Designing a minibinder against diaminopimelate epimerase

The binder covers a surface of diaminopimelate epimerase from Spirochaetota where the target's N-terminal strand runs beside a helix. The patch offers exposed backbone, nonpolar side chains and several lysines.

Target sequence: MGNLMMKFKVEEIHLASRIGSGTLDVLGTPALIGFMEKTASSYAKTLVSQEKTTVGTKIEMEHLKPSKLDDEIEIEIFPENINDKTMFFKITAYCHSEIVGKASHTRAVIDILKFKEKNNLF

Starting binder, 72 residues: SEEEEEFEEEFGMDPEIAIRMGLNFFEELMEERDPDESDEEFEERIEEEFRKQFSDPQADFMLRQLKKRLGQ

Here is the predicted structure of the unmutated complex.
Amino acid sequence: MGNLMMKFKVEEIHLASRIGSGTLDVLGTPALIGFMEKTASSYAKTLVSQEKTTVGTKIEMEHLKPSKLDDEIEIEIFPENINDKTMFFKITAYCHSEIVGKASHTRAVIDILKFKEKNNLF
Amino acid sequence: SEEEEEFEEEFGMDPEIAIRMGLNFFEELMEERDPDESDEEFEERIEEEFRKQFSDPQADFMLRQLKKRLGQ
Repeated sequence: MGNLMMKFKVEEIHLASRIGSGTLDVLGTPALIGFMEKTASSYAKTLVSQEKTTVGTKIEMEHLKPSKLDDEIEIEIFPENINDKTMFFKITAYCHSEIVGKASHTRAVIDILKFKEKNNLF
Repeated sequence: SEEEEEFEEEFGMDPEIAIRMGLNFFEELMEERDPDESDEEFEERIEEEFRKQFSDPQADFMLRQLKKRLGQ
């Protein structure tokens, strides 16, 4: 059993028709991925020192059921293999207590200043 | 603490992680604070934003922990 971590309201900006990922007024798959990664990123930040953060490197997600405007999405994450370089998560999304999505997600631990210097992100 | 142990038993979540998530979320809200906002208006918005982002029991725990740290 995992932990219920964060919830998100489906707003117009999240609809597939608004994102351009589909034609219907349903929660777009990219937006659901965004909720999942926001949750994983927020959790991962608690596990690293102040000078570090994490960046997403992979996500595989199955979007199993549609959600509508004003629906509430609840994201549950399950940390699996956490070390000083990488973090792995299983993620489940719920809407009205039903599973609407599942994902596997990988994040890399980085030093913020070194990453900015290497990639010219000043 | 007894409160942290109760949280972990009810939610299966490490209370230190929840506390850190709450502190980080609070810092986000501080960075985005409207300069015209009074302290009272900001406190109301903090409560509102926590309840949007976290379940009510999680928000209750996080806000209590936040108040303890700010009061010291």

All structures and binding effects here are computed, and none has been measured.

At the start, binder I17, R20, M21 and E28, in helix 2, face the target helix bearing K38, Y43 and T46. Binder R51 and Q53, in helix 3, and F54, in the following loop, meet the target strand at M6 and K7. Each round changes the best design so far, called the reference.

1. Is the binder improved by R20G and R51E? Result: It appears not; predicted binding worsens. Glycine gives up the arginine's packing and hydrogen bond at target T46, while position 51 keeps its backbone bond to target K7. The loss at 20 is the likelier cause, though the changes are not separated.

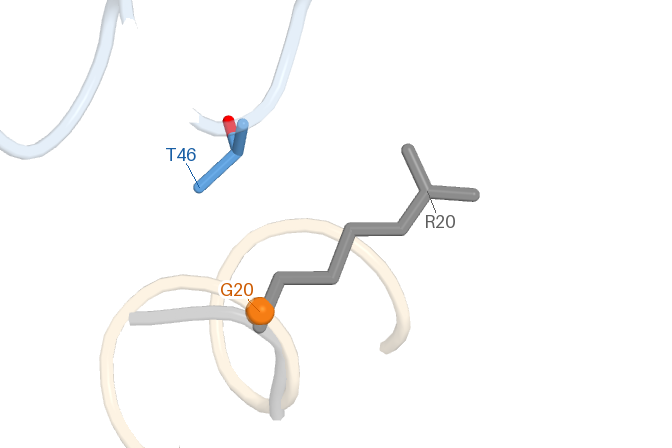
R20G beside target T46, with the old side chain gray, the new one orange and the target blue. Each close-up shows one of several predicted models, with close polar atoms joined by dashes; a bond that most other predictions lack is treated as absent in the text.

2. Do E28D, K52Y and F54Y tend to improve or spoil binding? Result: They are predicted to do neither, so the reference stays. The shorter D28 loses the salt bridge to target K38. Y52 gains packing on target K9 and a hydrogen bond to target E11, and Y54 reaches target L4 as well as M6. Gains and losses may cancel.

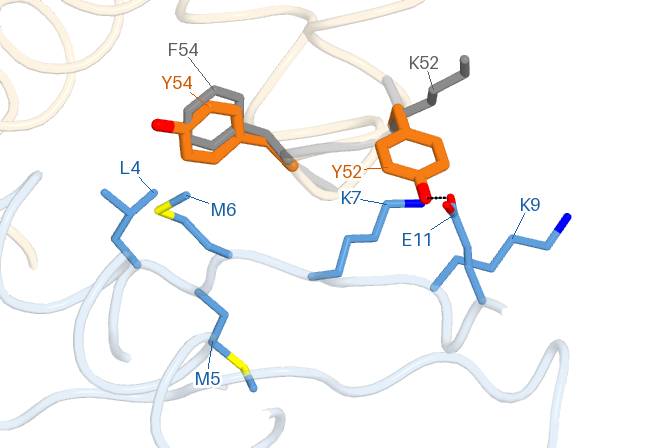
F54Y and K52Y with target L4, M6, K7, K9 and E11.

3. Does the Q53M, S55N variant outperform the reference? Result: No; it is predicted to underperform. M53 adds contact with target F8, but cannot replace the hydrogen bond from glutamine's side chain to the backbone of target K7. N55, in the loop, only grazes the target, so the missing bond may be what matters.

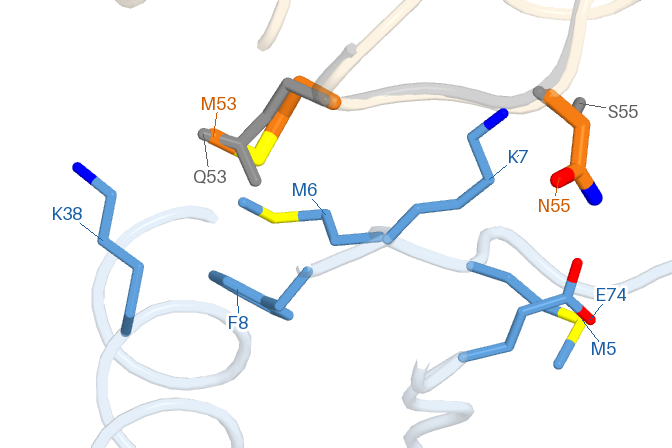
Q53M and S55N with target M6, K7, F8 and E74.

4. Is the binder improved by I17L, A18Y and R20K? Result: It appears so in the model, and this becomes the reference. Where alanine made no lasting contact, Y18 lies against target L4 and hydrogen-bonds to the backbone of target M5. L17 keeps target Y43 and trades L47 for L4 and T46, while K20 still rests on target T46 without arginine's hydrogen bond. Together they plausibly tie helix 2 more closely to the target strand.

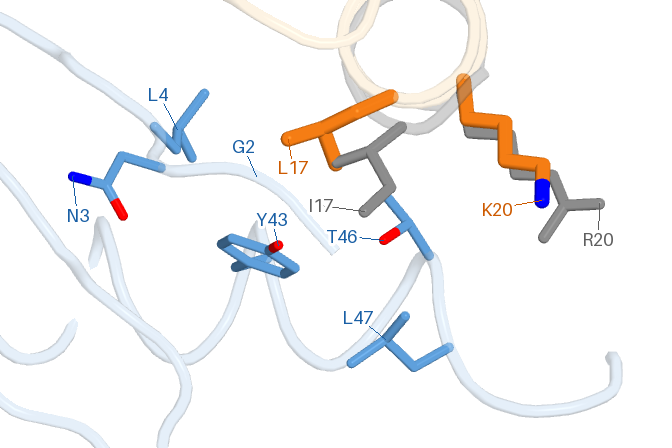
I17L and R20K with target L4, Y43, T46 and L47.

5. Do L17Q and Q58A help or spoil binding? Result: They tend to spoil predicted binding. Q17 hydrogen-bonds to target T46 but gives up leucine's packing against target L4 and T46. Binder Q58, in helix 4, had little contact to lose, which suggests that a polar amide suits the site around 17 poorly.

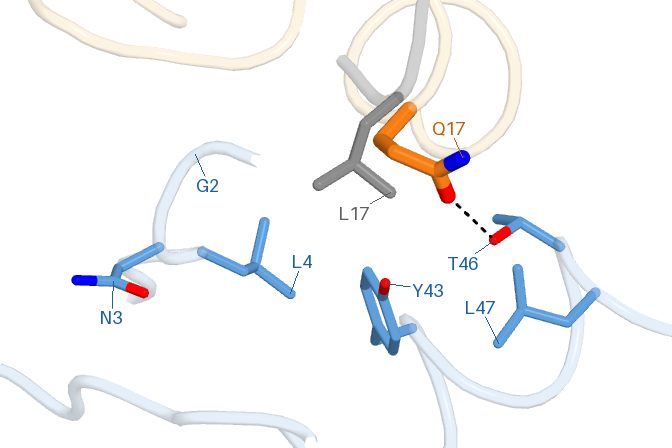
L17Q with target L4, Y43 and T46.

6. Does the E28D, K52E, F54V variant beat the reference? Result: No; its predicted binding is far worse. The model finds no reliable placement, so the new contacts are unknown. The changes put at risk both the salt bridge from E28 to target K38 and the packing of the F54 ring on target M6.

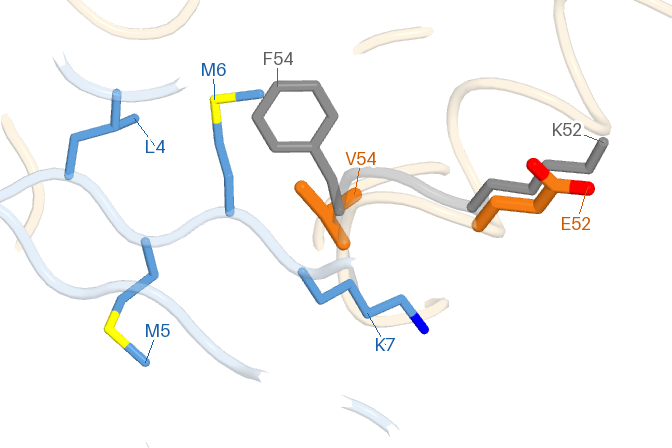
F54V and K52E, overlaid on the reference's pose, with target L4, M5, M6 and K7.

7. Is the binder improved by M13Q, L17I and Q53M? Result: It appears not; computed binding worsens. Loop residue 13 stops packing against target M5, I17 keeps only target Y43 of leucine's partners, and M53 again lacks the side-chain bond to target K7. Any of these losses could contribute.

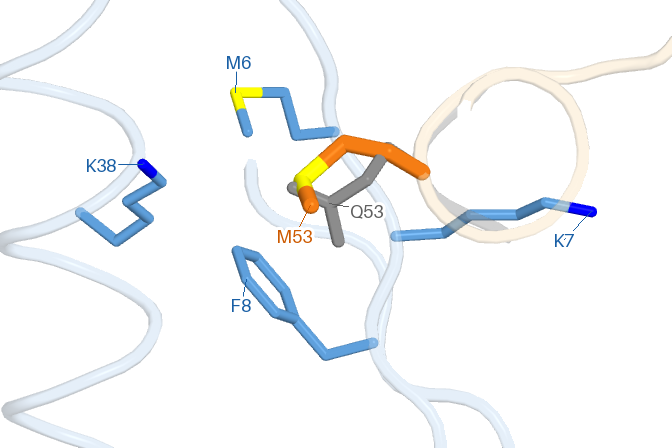
Q53M with target M6, K7, F8 and K38.

8. Do L17Y, E28D and F54H improve or spoil binding? Result: They are predicted to spoil it badly. No dependable complex emerges to explain why. Tyrosine may crowd leucine's place among target L4, Y43 and T46, aspartate may fall short of target K38, and histidine is a more polar partner for target M6.

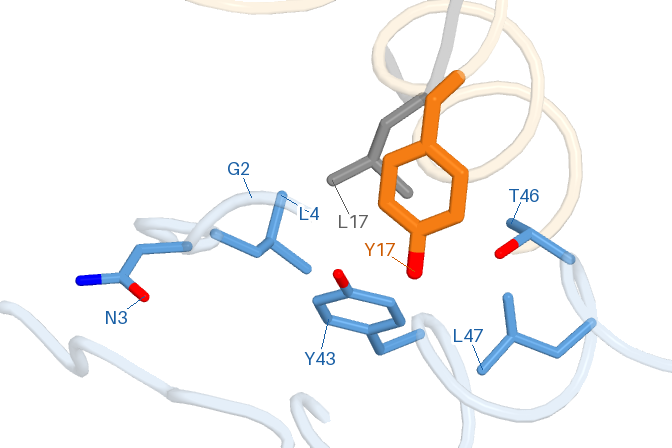
L17Y, overlaid on the reference's pose, with target L4, Y43 and T46.

9. Does the K20Q, Q53F, Q58D variant outperform the reference? Result: No; it is expected to underperform by a wide margin. Q20 still meets target T46, and D58 makes no stable contact. F53 spreads over target M6, F8 and K38, but the side-chain bond to target K7 disappears, as does the salt bridge from binder E28. The ring may disturb that bridge by pressing on target K38.

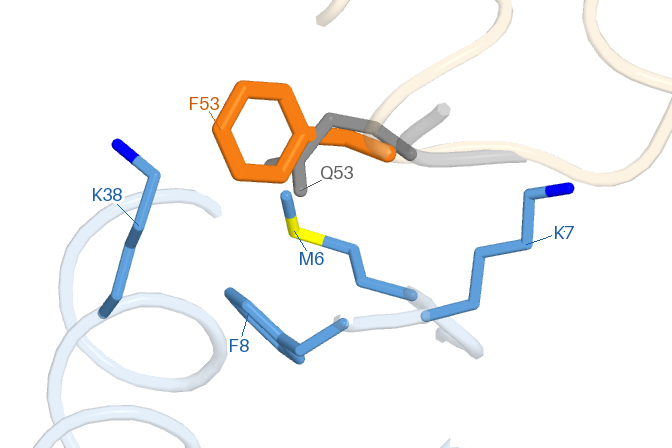
Q53F with target M6, K7, F8 and K38.

10. Is the binder improved by L17N and F54M? Result: It appears not; predicted binding worsens sharply. The variant cannot be placed with confidence. A small polar asparagine probably cannot reproduce leucine's packing, much as glutamine could not in round 5, but removing the ring beside target M6 may also count.

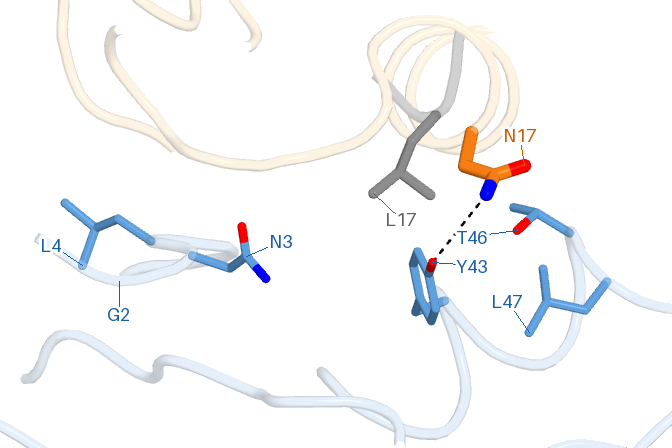
L17N with target L4, Y43 and T46.

11. Do L17F and M21I tend to help or harm binding? Result: They tend to harm it in the model. Both positions still pack against the same partners, target L4, Y43 and T46 for 17 and target L4, S42 and T46 for 21. The contacts therefore do not explain the decline.

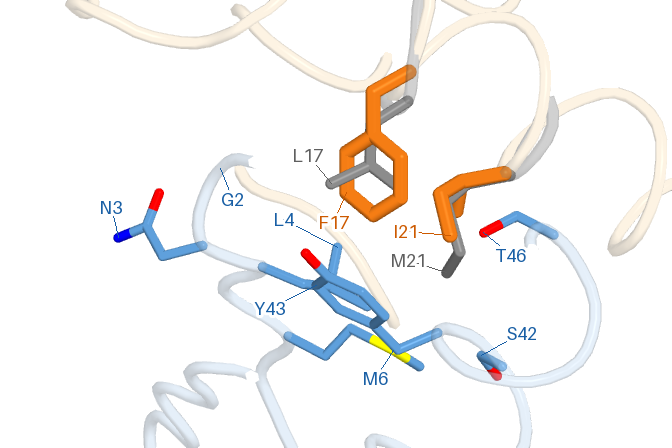
L17F and M21I with target L4, S42, Y43 and T46.

12. Does the M13I, M21W variant surpass the reference? Result: No; it is predicted to fall far behind. W21 adds target M6 and Y43 and a hydrogen bond to target S42, while I13 shifts from target M5 to N3 and L4. However, binder L17 loses target T46, and the hydrogen bond from binder Y18 moves from target M5 to N3. The bulky indole seems to gain contacts by displacing its neighbours.

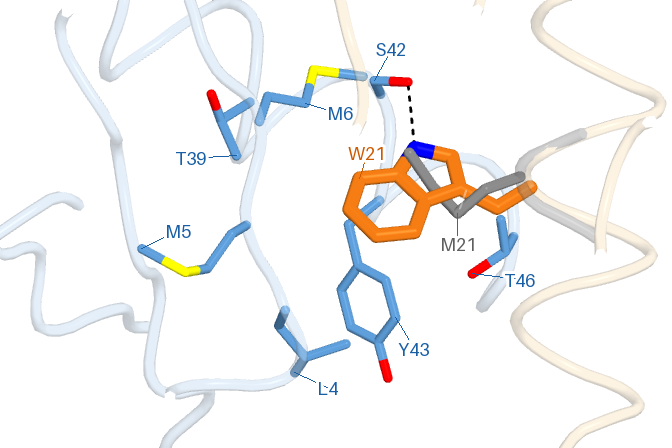
M21W with target L4, M6, S42, Y43 and T46.

13. Is the binder improved by Y18L and K20S? Result: It appears not; modelled binding weakens. S20 retains contact with target T46, but L18 loses both tyrosine's packing on target L4 and its bond to the backbone of target M5. Leucine is shorter and has no hydroxyl, making it the likelier cause.

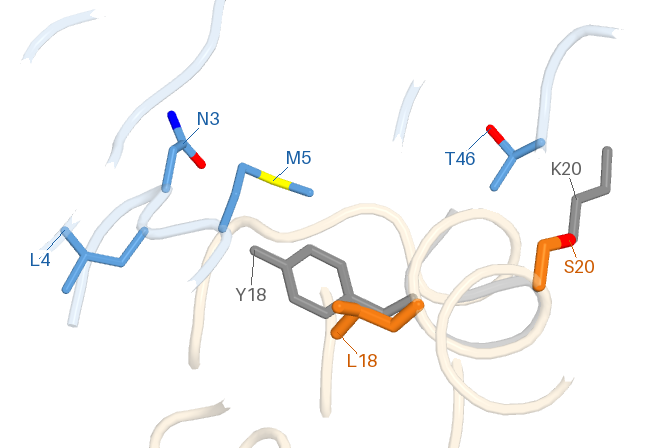
Y18L and K20S with target N3, L4, M5 and T46.

14. Do K52A and F54Y improve or spoil binding? Result: They tend to improve predicted binding, and both are carried forward. Position 52, in helix 3, remains at the fringe near target K7, and Y54 lies on target M6 as phenylalanine did, so the contacts offer no clear explanation. Removing a positive charge near a target lysine may help. F54Y also appeared in the neutral round 2 and cannot take the credit alone.

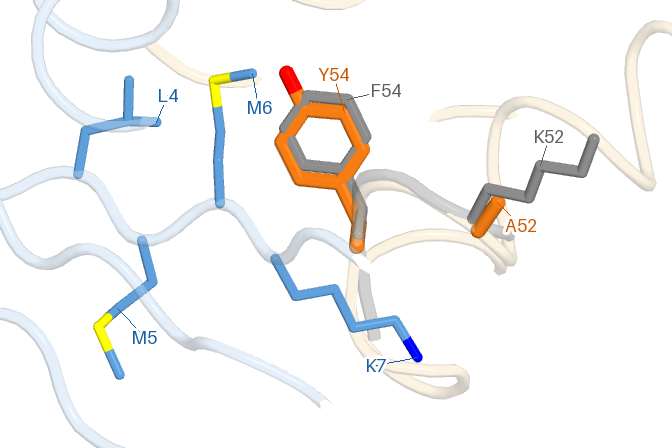
F54Y and K52A with target L4, M5, M6 and K7.

15. Does the M21I, N24D, Y54R variant outperform the reference? Result: No; it fares far worse in the prediction. No trustworthy arrangement is found. Arginine replaces the ring on nonpolar target M6 with a charge, a plausible cost, but the branched I21 and the new acid at 24, near target K45 and T46, may share the blame.

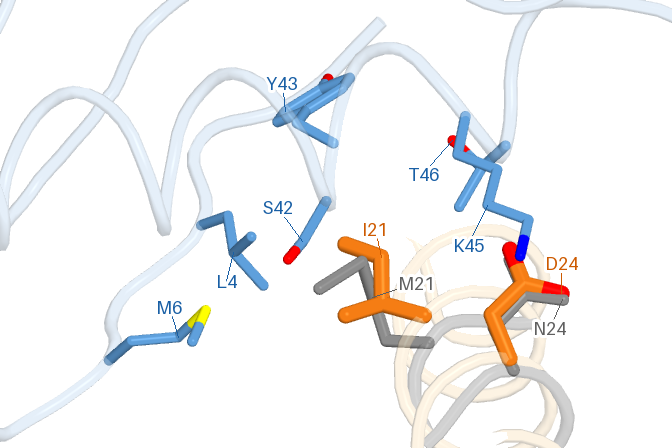
M21I and N24D, overlaid on the reference's pose, with target L4, S42, K45 and T46.

16. Is the binder improved by M21Y and Q53Y? Result: It appears not; expected binding drops steeply. The modelled complex is too uncertain to read. Large rings replace the methionine facing target L4, S42 and T46 and the glutamine bonded to target K7, and rounds 9 and 12 also suggest that rings fit these sites poorly.

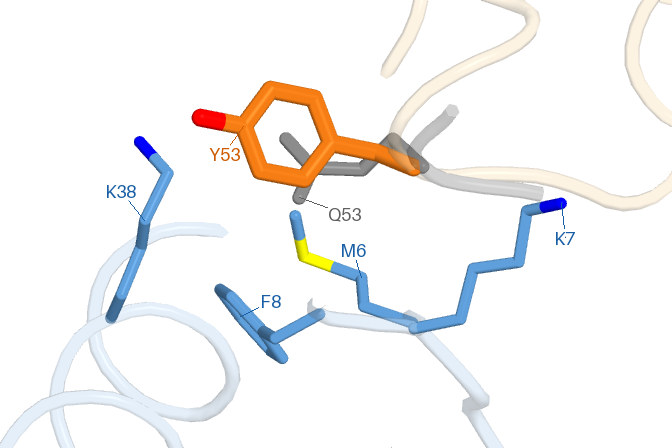
Q53Y with target M6, K7, F8 and K38.

17. Do L17F, K20R and A52G help or spoil binding? Result: They are predicted to spoil it severely. R20 regains its hydrogen bond to the backbone of target T46, but F17 leaves target L4 and T46, resting on Y43 and L47. G52 stays peripheral, though glycine may loosen helix 3. The restored bond apparently cannot offset these costs.

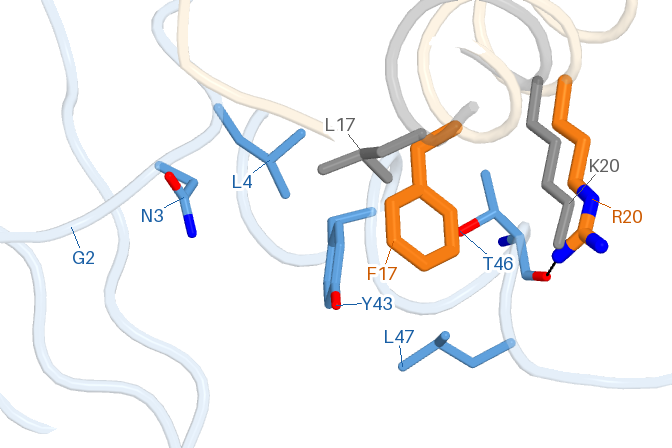
L17F and K20R with target L4, Y43, T46 and L47.

18. Does the M21A, S55D variant outperform the reference? Result: Yes; it is predicted to do so and becomes the new reference. D55 forms a salt bridge with target K7, which serine only brushed, despite lying near the like charges of target E72 and E74. A21 gives up methionine's packing on target L4, S42 and T46. The gain may come from the charge pair, from relieved crowding at 21, or from both.

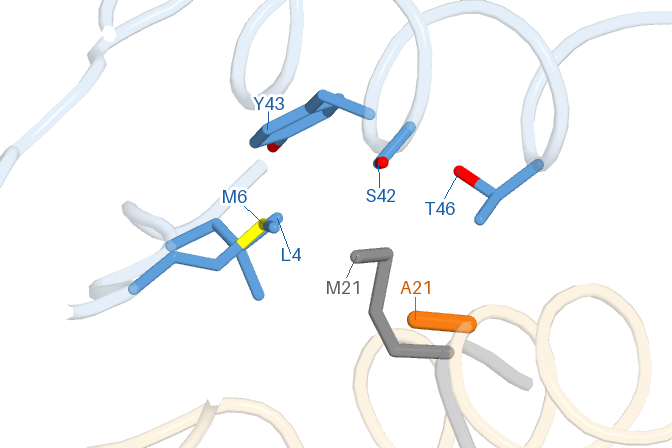
M21A with target L4, M6, S42, Y43 and T46.

19. Is the binder improved by Y18M and R51Y? Result: It appears not; predicted binding is far worse. M18 still touches target L4 but lacks tyrosine's hydrogen bond to target M5. Y51 keeps the backbone bond to target K7, yet binder D55 loses its salt bridge to that lysine. These losses seem to outweigh a new bond from binder Q58 to target M5.

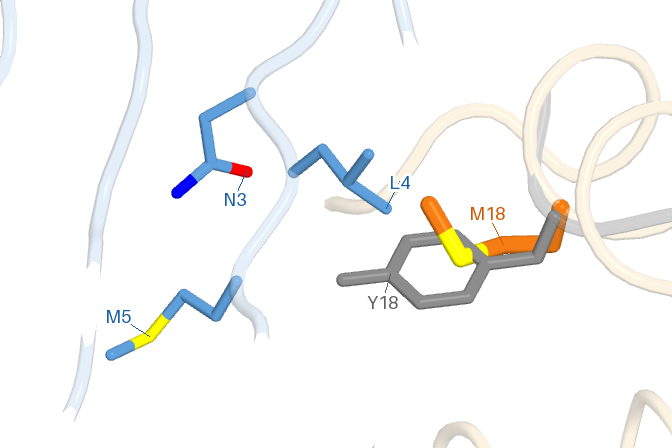
Y18M with target N3, L4 and M5.

The best design is that of round 18, carrying I17L, A18Y, R20K, M21A, K52A, F54Y and S55D. It is predicted to bind far better than the start, and its interface is modelled with confidence.

Final sequence: SEEEEEFEEEFGMDPELYIKAGLNFFEELMEERDPDESDEEFEERIEEEFRAQYDDPQADFMLRQLKKRLGQ

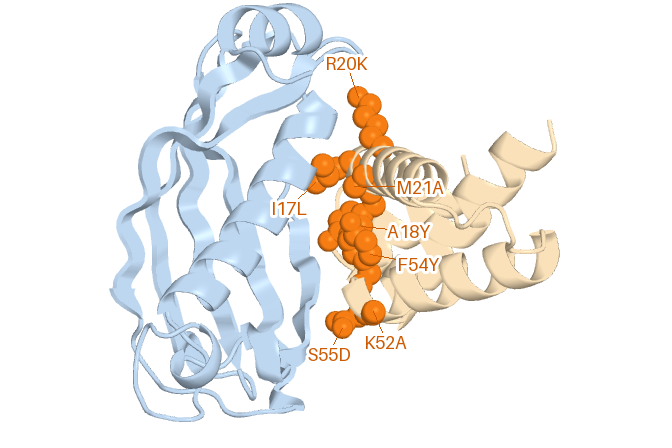
The final complex, with the target pale blue, the binder pale orange and side chains that differ from the start as orange spheres.

The predictions favor a binder that hydrogen-bonds to the target strand's backbone while packing against both strand and helix. Along the strand, they favor tyrosine at binder position 18 for target L4 and M5, glutamine at 53 for the backbone of target K7, and tyrosine or phenylalanine at 54 over target M6. Positions 51 and 53 also hold target K7 through their own backbones. Toward the helix, they favor leucine at 17 among target L4, Y43 and T46, with lysine at 20 against target T46. Acids at 28 and 55 pair with target K38 and K7, and alanine suffices at 21 and 52.

The predictions disfavor polar or aromatic residues at 17, large rings at 21, and replacing the hydrogen-bonding side chains at 18 or 53, even when the replacement adds packing. Because every round combines changes, these preferences for single positions remain inferences.